An arginine on a short helix near the N terminus marked this site on the target, a HipA N-terminal subdomain 1 domain-containing protein from Alphaproteobacteria. The binder was an antibody Fv. All structures and binding effects described here were predicted by computation, and none was measured.

Target sequence: MHRRELLTTTANPDARHDYLVELSGEPAPGTRLTLRYVPDRLIAKPDGFAAYLASAPTDGTLEGLALSTLDDVNNELVPRWAEVTAERSSPVPHRVLVEDRQPNWDNPHLFSRMKRI

Starting design: VH: EVQLQESGPSLVKPSQTLSLTCSVTGDSISSNRWSWIRKFPGNKLEYMGYIFSAGFSIYHPSLKSRISITRDTSKNQYYLQLNSVTTEDTATYYCASYYDGVWGAGTTVTVSS VL: DIVLTQSPATLSVTPGDSVSLSCRASQSVSDYLHWYQQKSHESPRLLIKYTNELASGIPSRFSGSGSGTDFTLSINSVETEDFGMYFCQQNYRILNTFGGGTKLEIK

This is the structural model for those sequences.
């Protein structure tokens, strides 16, 4: 089973509202990956996200991990907005942040609150 | 073994609605994504759209105003509805599994007066 | 939309030849590139998924390679049953697309 197929979804319970979902974990020891997204029609199943992290390649770049995760999220969840942050502390502190959004979506009010979550 | 079979009319008049059924055996339609694809005369393939396991559908932008893909999980079937057809919609229509690449046999639909 | 350009449009071969079919994407599709075969009067059959994974029941003379924008389907020692159309397809973006096809014919 290709890695992207592990990102299973279910229907967004309320597509009328923009709300933020955050899921995180460690795909490998010393690497942390955080997904934040605003659902459109779909939300990720937590068990699927856990399986997705567990399948992560262990020998790629942090940049590659973040970018491929964002691509897979966009294809499987089809969110209004998504952000992937990948972090390692060794050999030096290393953080990659990537984001994407649907062309006609914006929510400045929601963005102003993200730092408190 | 997953099998898909299209059914529906072979002839539809212009301006009418084309309605097709895909019957799926060997898998639950709630556990996969399912597609409608058509092949025009001249061997050009068009990915029309697909339906997610959660019942949400994605459509090709050129068809978005007149296409609907829906399902009935109790019958293990999903459906294509294409409104306001023209002779340019004449094609062989296939249903297919999204992840497994299993296609039905196809059904040829001619749009003519 | 991601445009997939297949070349050549037609490839004439003698059984036993080894051949390569090209699919080029207008932008990266990572490894989300799949190959189908369609013989006359048949539905398409999946040959290769995710660039290089041989689909179940497909003979090992078929193989796939490439990444990003450049992909190749290879057939080692073409058999008479291999004649027909070959299509590449991408599902990297939510708007899936097909290539225009390559016709493999006997010469």
């Amino acid at each position: 089973m290709h890695r992207r197929e592990l990102l299973t979804t279910t229907a967004n319970p309320d597509a009328r509202h923009d709300y933020l979902v955050e899921l995180s974990g460690e795909p490998a020891p010393g690497t942390r990956l955080t997904l934040r997204y605003v659902p459109d029609r779909l939300i990720a199943k937590p068990d699927g996200f856990a399986a997705y992290l567990a399948s992560a390649p262990t020998d790629g770049t942090l940049e590659g991990l973040a970018l491929s995760t964002l691509d897979d999220v966009n294809n499987e969840l089809v969110p209004r907005w998504a952000e992937v942050t990948a972090e390692r502390s060794s050999p030096v502190p290393h953080r990659v942040l990537v984001e994407d959004r649907q062309p006609n979506w914006d929510n400045p009010h929601l963005f102003s609150r993200m730092k408190r979550i | 073994e997953v099998q898909l079979q299209e059914s529906g009319p072979s002839l539809v008049k212009p301006s009418q609605t084309l309605s097709l059924t895909c019957s799926v055996t060997g898998d639950s339609i709630s556990s996969n994504r399912w597609s409608w694809i058509r092949k025009f005369p001249g061997n050009k393939l068009e990915y029309m759209g697909y339906i997610f396991s959660a019942g949400f559908s994605i459509y090709h932008p050129s068809l978005k105003s007149r296409i609907s893909i829906t399902r009935d999980t109790s019958k293990n079937q999903y459906y294509l509805q294409l409104n306001s057809v023209t002779t340019e919609d004449t094609a062989t229509y296939y249903c297919a599994s999204y992840y497994d690449g299993v296609w039905g046999a196809g059904t040829t639909v001619t749009v003519s007066s | 939309d991601i445009v997939l350009t297949q070349s050549p449009a037609t490839l004439s071969v003698t059984p036993g030849d080894s051949v390569s079919l090209s699919c080029r994407a207008s932008q990266s599709v990572s490894d989300y590139l799949h190959w189908y075969q369609q013989k006359s009067h048949e539905s398409p059959r999946l040959l290769i998924k995710y660039t290089n994974e041989l689909a179940s029941g497909i003979p090992s003379r078929f193989s796939g390679s490439g990444s990003g924008t450049d992909f190749t389907l290879s057939i080692n020692s073409v058999e008479t049953e291999d004649f027909g159309m070959y299509f590449c397809q991408q599902n990297y973006r939510i708007l899936n697309t097909f290539g225009g096809g390559t016709k493999l014919e006997i010469k």

Numbering runs sequentially along each chain. Antibody residues are labelled heavy or light, and the rest are the target's. Initially, Arg4 met light Tyr32 and light Asn91, Glu5 lay against light Tyr50 and heavy Tyr99, and Glu76 paired with heavy Arg33. Light CDR3 followed the helix bearing Asp71 and Asn75, while heavy CDR2 covered Ala11, Arg41, Leu42 and Val78.

The first mutant, heavy Arg33 to Lys with heavy Ala54 to Val, was a better predicted binder and became the current lead. Lysine kept the salt bridge to Glu76, while valine reached beyond Ala11 to Thr10 and Leu42. Fuller nonpolar packing may have helped, although neither mutation was tested alone.

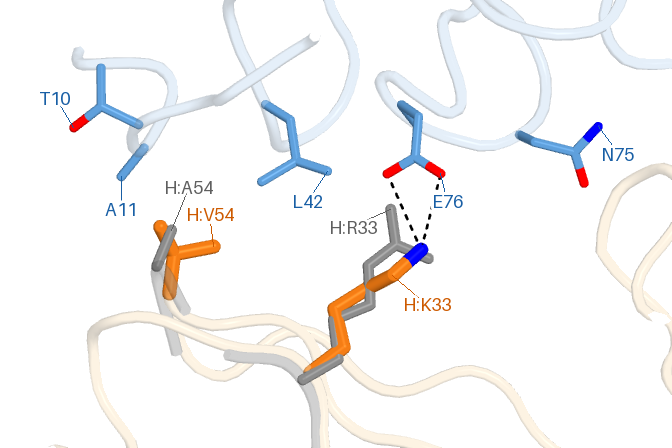
Heavy Arg33 to Lys and Ala54 to Val near target Ala11, Leu42 and Glu76, with old side chains gray, new ones orange and target residues blue. The close-ups each come from a single predicted structure, whose polar contacts are dashed; the text goes by what most predictions agree on, which may be fewer bonds.

With light Tyr32 to Asn, the modelled interface improved, and this mutation was also carried forward. The ring had touched His2 and Arg4 and hydrogen-bonded to Asp72. Asparagine instead hydrogen-bonded to Arg4, as heavy Tyr98 now did too. Polar partners probably suited the guanidinium group, despite its new proximity to heavy Lys33.

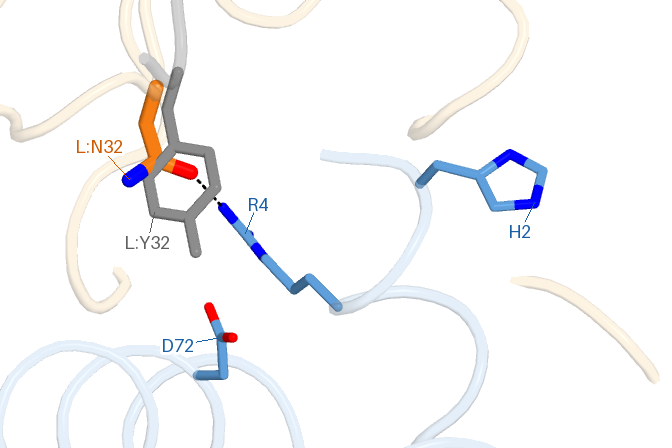
Light Tyr32 to Asn, with target His2, Arg4 and Asp72.

Light Asp31 to Leu scored about level with the current lead and was not kept. The aspartate's initial hydrogen bond to His2 had already gone, and leucine found no lasting partner either.

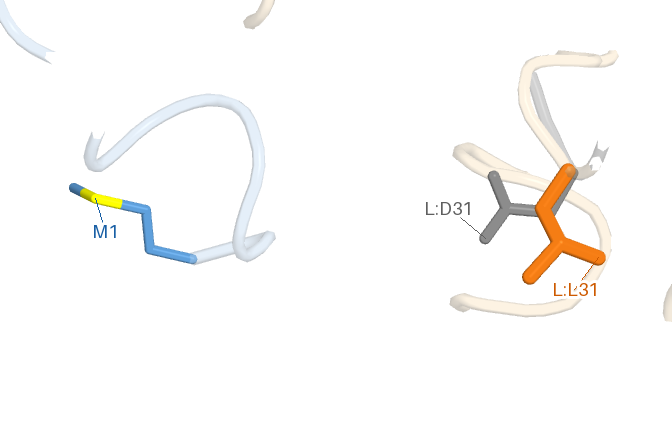
Light Asp31 to Leu, beside target Met1.

Pairing heavy Phe56 to Leu with heavy Tyr99 to Gly made little predicted difference, so the lead stood. Leucine preserved the contacts with Arg41 and Val78, whereas glycine gave up Glu5 and a hydrogen bond to Glu76. A new backbone hydrogen bond between heavy Val54 and Arg41 may have offset some of that loss.

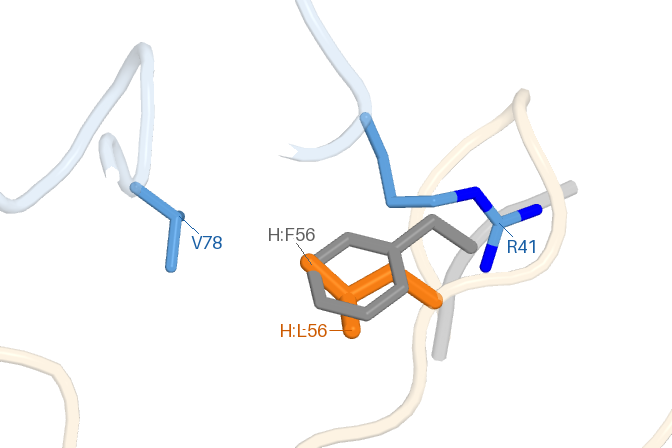
Heavy Phe56 to Leu, with target Arg41 and Val78.

For light Tyr50 to Val, the predicted effect was roughly neutral, and tyrosine stayed. Valine still rested against His2 but could not hydrogen-bond to Glu5, suggesting that this bond was dispensable.

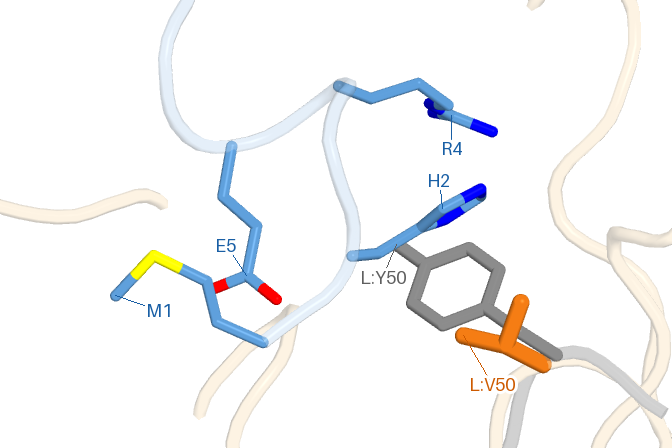
Light Tyr50 to Val, near target His2, Arg4 and Glu5.

Light Tyr50 to Glu with light Asn91 to Thr scored far below the current lead. Glutamate hydrogen-bonded to His2 in place of Glu5. Threonine retained only the backbone bond to Arg4, which also lost light Asn32. Stripping partners from the arginine or placing an acid near Glu5 could each have contributed.

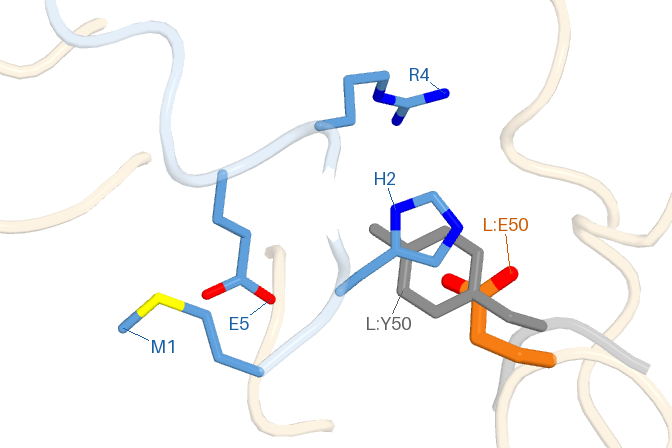
Light Tyr50 to Glu, near target His2, Arg4 and Glu5.

Light Asn91 to Met with light Ile94 to Arg gave a comparable predicted binder, which was not adopted. Methionine lost the side-chain hydrogen bond to Arg4 but kept the backbone one. The new arginine preserved the backbone bond to Asn75 and leaned on Val78, perhaps compensating.

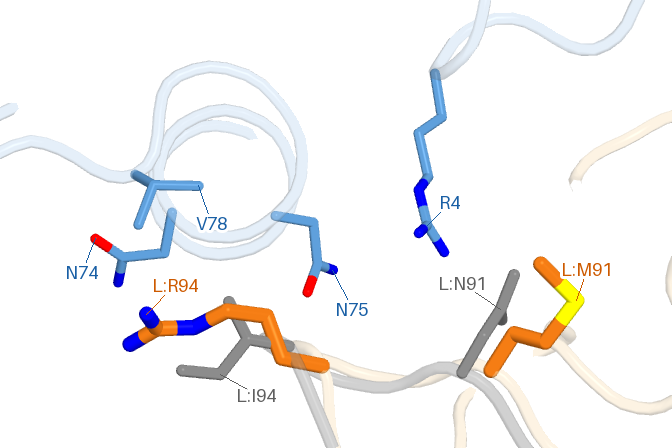
Light Asn91 to Met and Ile94 to Arg, with target Arg4, Asn75 and Val78.

When heavy Phe52 to Gly was combined with light Tyr50 to Thr, the modelled interface deteriorated sharply. Glycine removed the ring covering Leu42 and Val78, and threonine held His2 but lost Glu5. Since valine had shown the same pattern at light 50 harmlessly, the missing phenylalanine was the likelier cause, though it was not isolated.

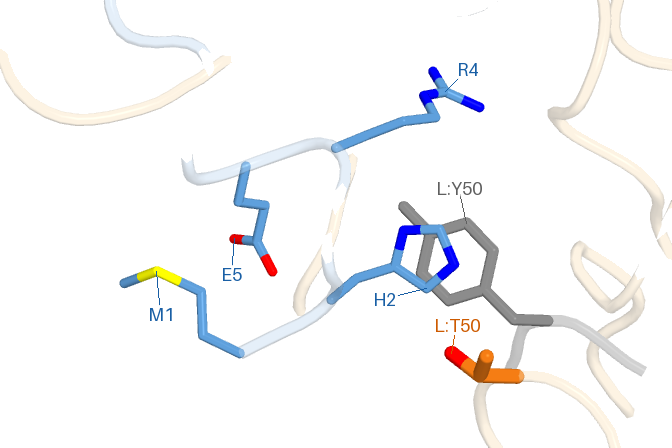
Light Tyr50 to Thr, near target His2, Arg4 and Glu5.

Heavy Phe52 to Trp with light Tyr92 to Leu left the prediction about the same and the lead in place. Tryptophan covered Leu42 and Val78 as phenylalanine had, suggesting room for a larger ring. Leucine stayed against Asp71 without the tyrosine's hydrogen bond and made a backbone bond to Asn75.

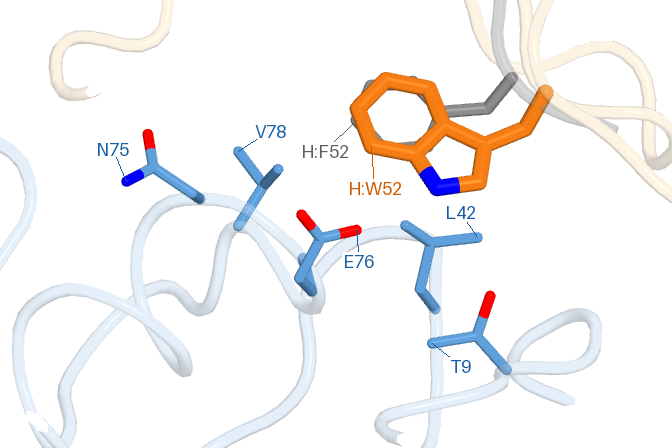
Heavy Phe52 to Trp, with target Leu42, Glu76 and Val78.

The mutant carrying heavy Phe56 to Ile and light Lys49 to Glu was a poorer predicted binder. Isoleucine kept Arg41 but exchanged Val78 for Leu42. The framework lysine had only grazed Glu5, and its replacement put a negative charge close to that acid. Repulsion, shifted packing or both may have been responsible.

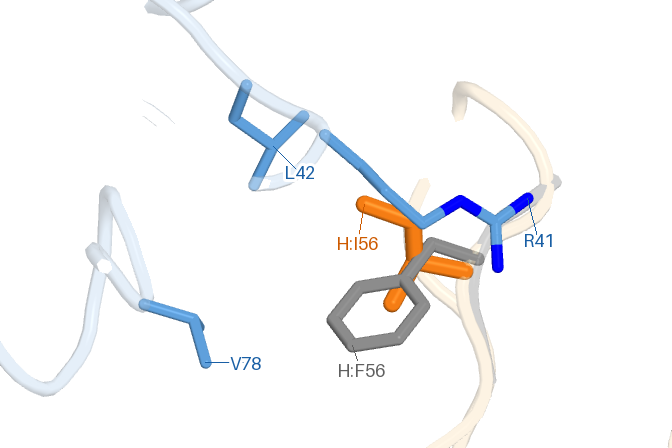
Heavy Phe56 to Ile, with target Arg41, Leu42 and Val78.

Heavy Phe56 to Leu with light Tyr92 to His scored above the current lead and replaced it. Leucine maintained contact with Arg41 and Val78, and histidine lay against Asp71 without the former hydrogen bond. These contacts did not explain the gain, and neither mutation could be credited alone.

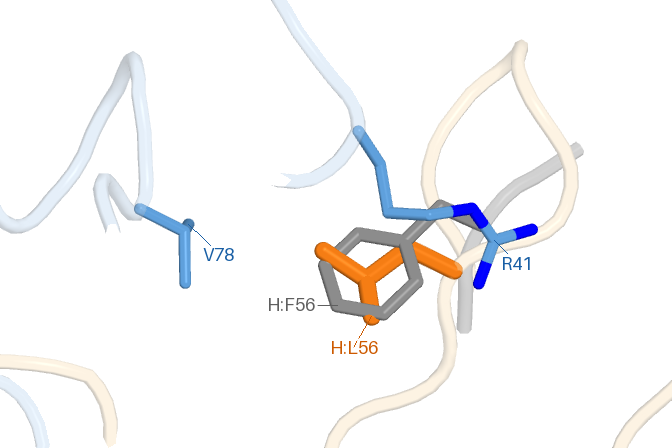
Heavy Phe56 to Leu, beside target Arg41 and Val78.

For heavy Leu56 to Arg with heavy Tyr99 to Lys, the predicted effect was strongly negative. Arginine gained a salt bridge to Asp40 but left Val78, while lysine held neither Glu5 nor Glu76. Glycine had been tolerated at heavy 99 in an earlier pair, so the added charges or lost Val78 contact seemed more suspect than the missing tyrosine.

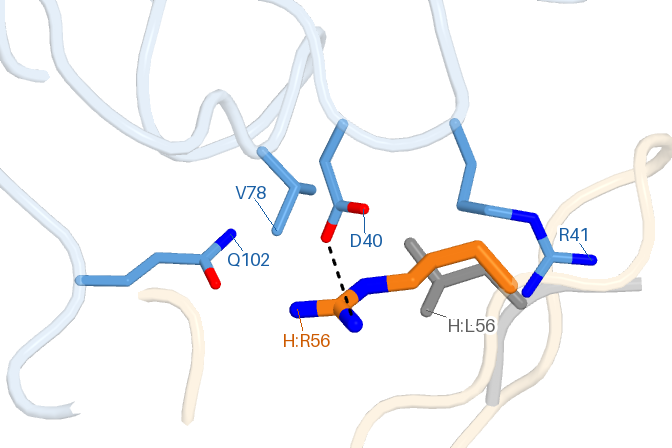
Heavy Leu56 to Arg, with target Asp40, Arg41 and Val78.

Light Tyr50 to His scored below the current lead. Histidine hydrogen-bonded to His2 but let go of Glu5, and Arg4 lost hydrogen bonds to light Asn32 and light Asn91. Given the tolerance for valine here, the disturbance around Arg4 was the more plausible cost.

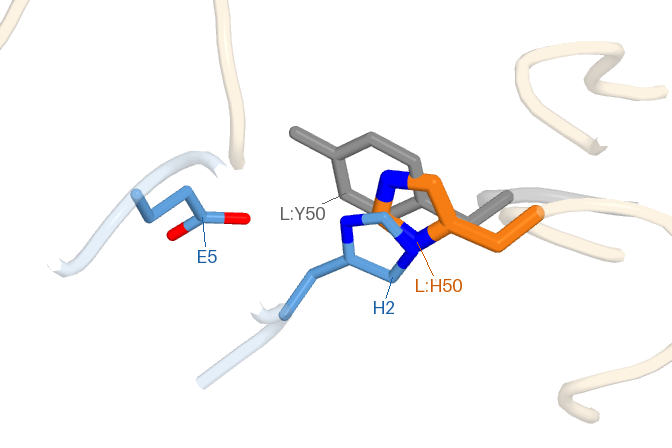
Light Tyr50 to His, with target His2 and Glu5.

Light Tyr50 to Arg with light Ile94 to Leu produced a far poorer predicted binder. Arginine retained His2 but not Glu5, and leucine's side chain shifted from Val78 to Asn75. Arg4 again lost hydrogen bonds to the light chain, which its new contact with heavy Tyr99 apparently could not replace.

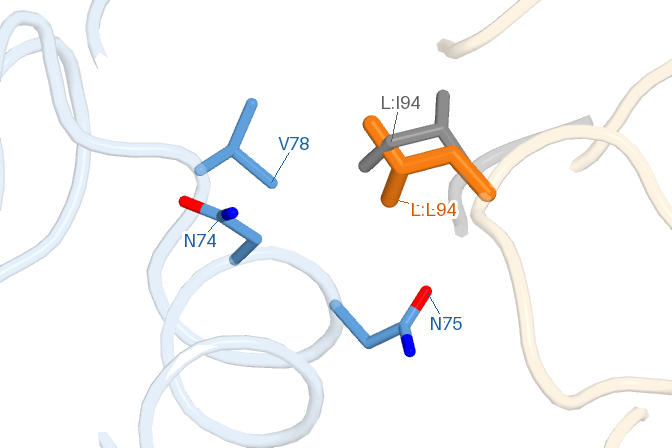
Light Ile94 to Leu, with target Asn74, Asn75 and Val78.

With heavy Leu56 to Asp, the modelled interface deteriorated greatly. Aspartate formed a salt bridge to Arg41, but both it and heavy Phe52 lost contact with Val78. The ion pair was probably a poor exchange for nonpolar cover, since a carboxylate is costly to remove from water.

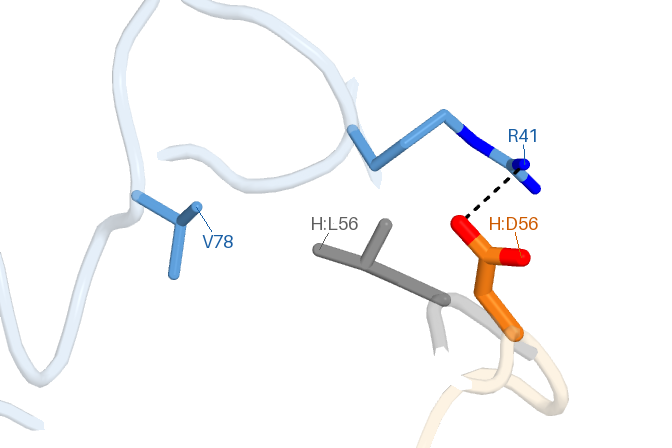
Heavy Leu56 to Asp, with target Arg41 and Val78.

The best design overall thus carried heavy Lys33, Val54 and Leu56 with light Asn32 and His92. It was a far better predicted binder than the start, and its interface was modelled with confidence.

Final design: VH: EVQLQESGPSLVKPSQTLSLTCSVTGDSISSNKWSWIRKFPGNKLEYMGYIFSVGLSIYHPSLKSRISITRDTSKNQYYLQLNSVTTEDTATYYCASYYDGVWGAGTTVTVSS VL: DIVLTQSPATLSVTPGDSVSLSCRASQSVSDNLHWYQQKSHESPRLLIKYTNELASGIPSRFSGSGSGTDFTLSINSVETEDFGMYFCQQNHRILNTFGGGTKLEIK

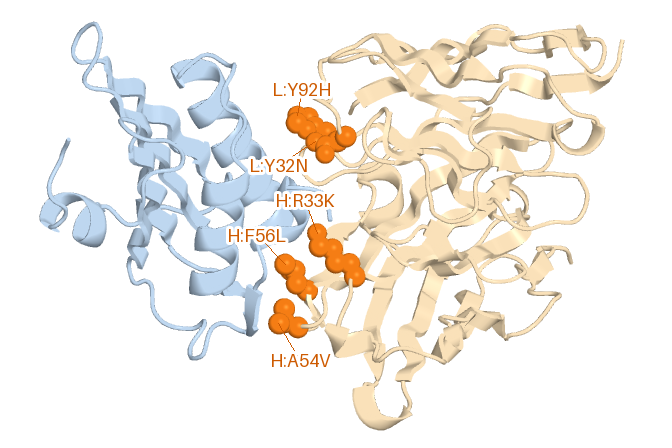
The final complex, with the target pale blue, the binder pale orange and mutated side chains as orange spheres.

Taken together, the predictions favored neutral hydrogen-bonding partners around Arg4, especially light Asn32, supported by light Asn91 and heavy Tyr98. A positive side chain at heavy 33 paired with Glu76, while light CDR3 met Asp71 with light His92 and Arg93 and held Asn75 through backbone bonds. Across Ala11, Leu42 and Val78, the preference was for nonpolar cover: an aromatic ring at heavy 52, valine at heavy 54 and leucine at heavy 56. Beside His2, light 50 accepted tyrosine or valine.

The predictions disfavored aspartate at heavy 56 and histidine at light 50. Less certainly, because these came in pairs, they argued against glycine at heavy 52, arginine or isoleucine at heavy 56, an acid at light 49 and either charge at light 50. Above all, they favored keeping Val78 covered and Arg4 supplied with hydrogen bonds over adding a salt bridge.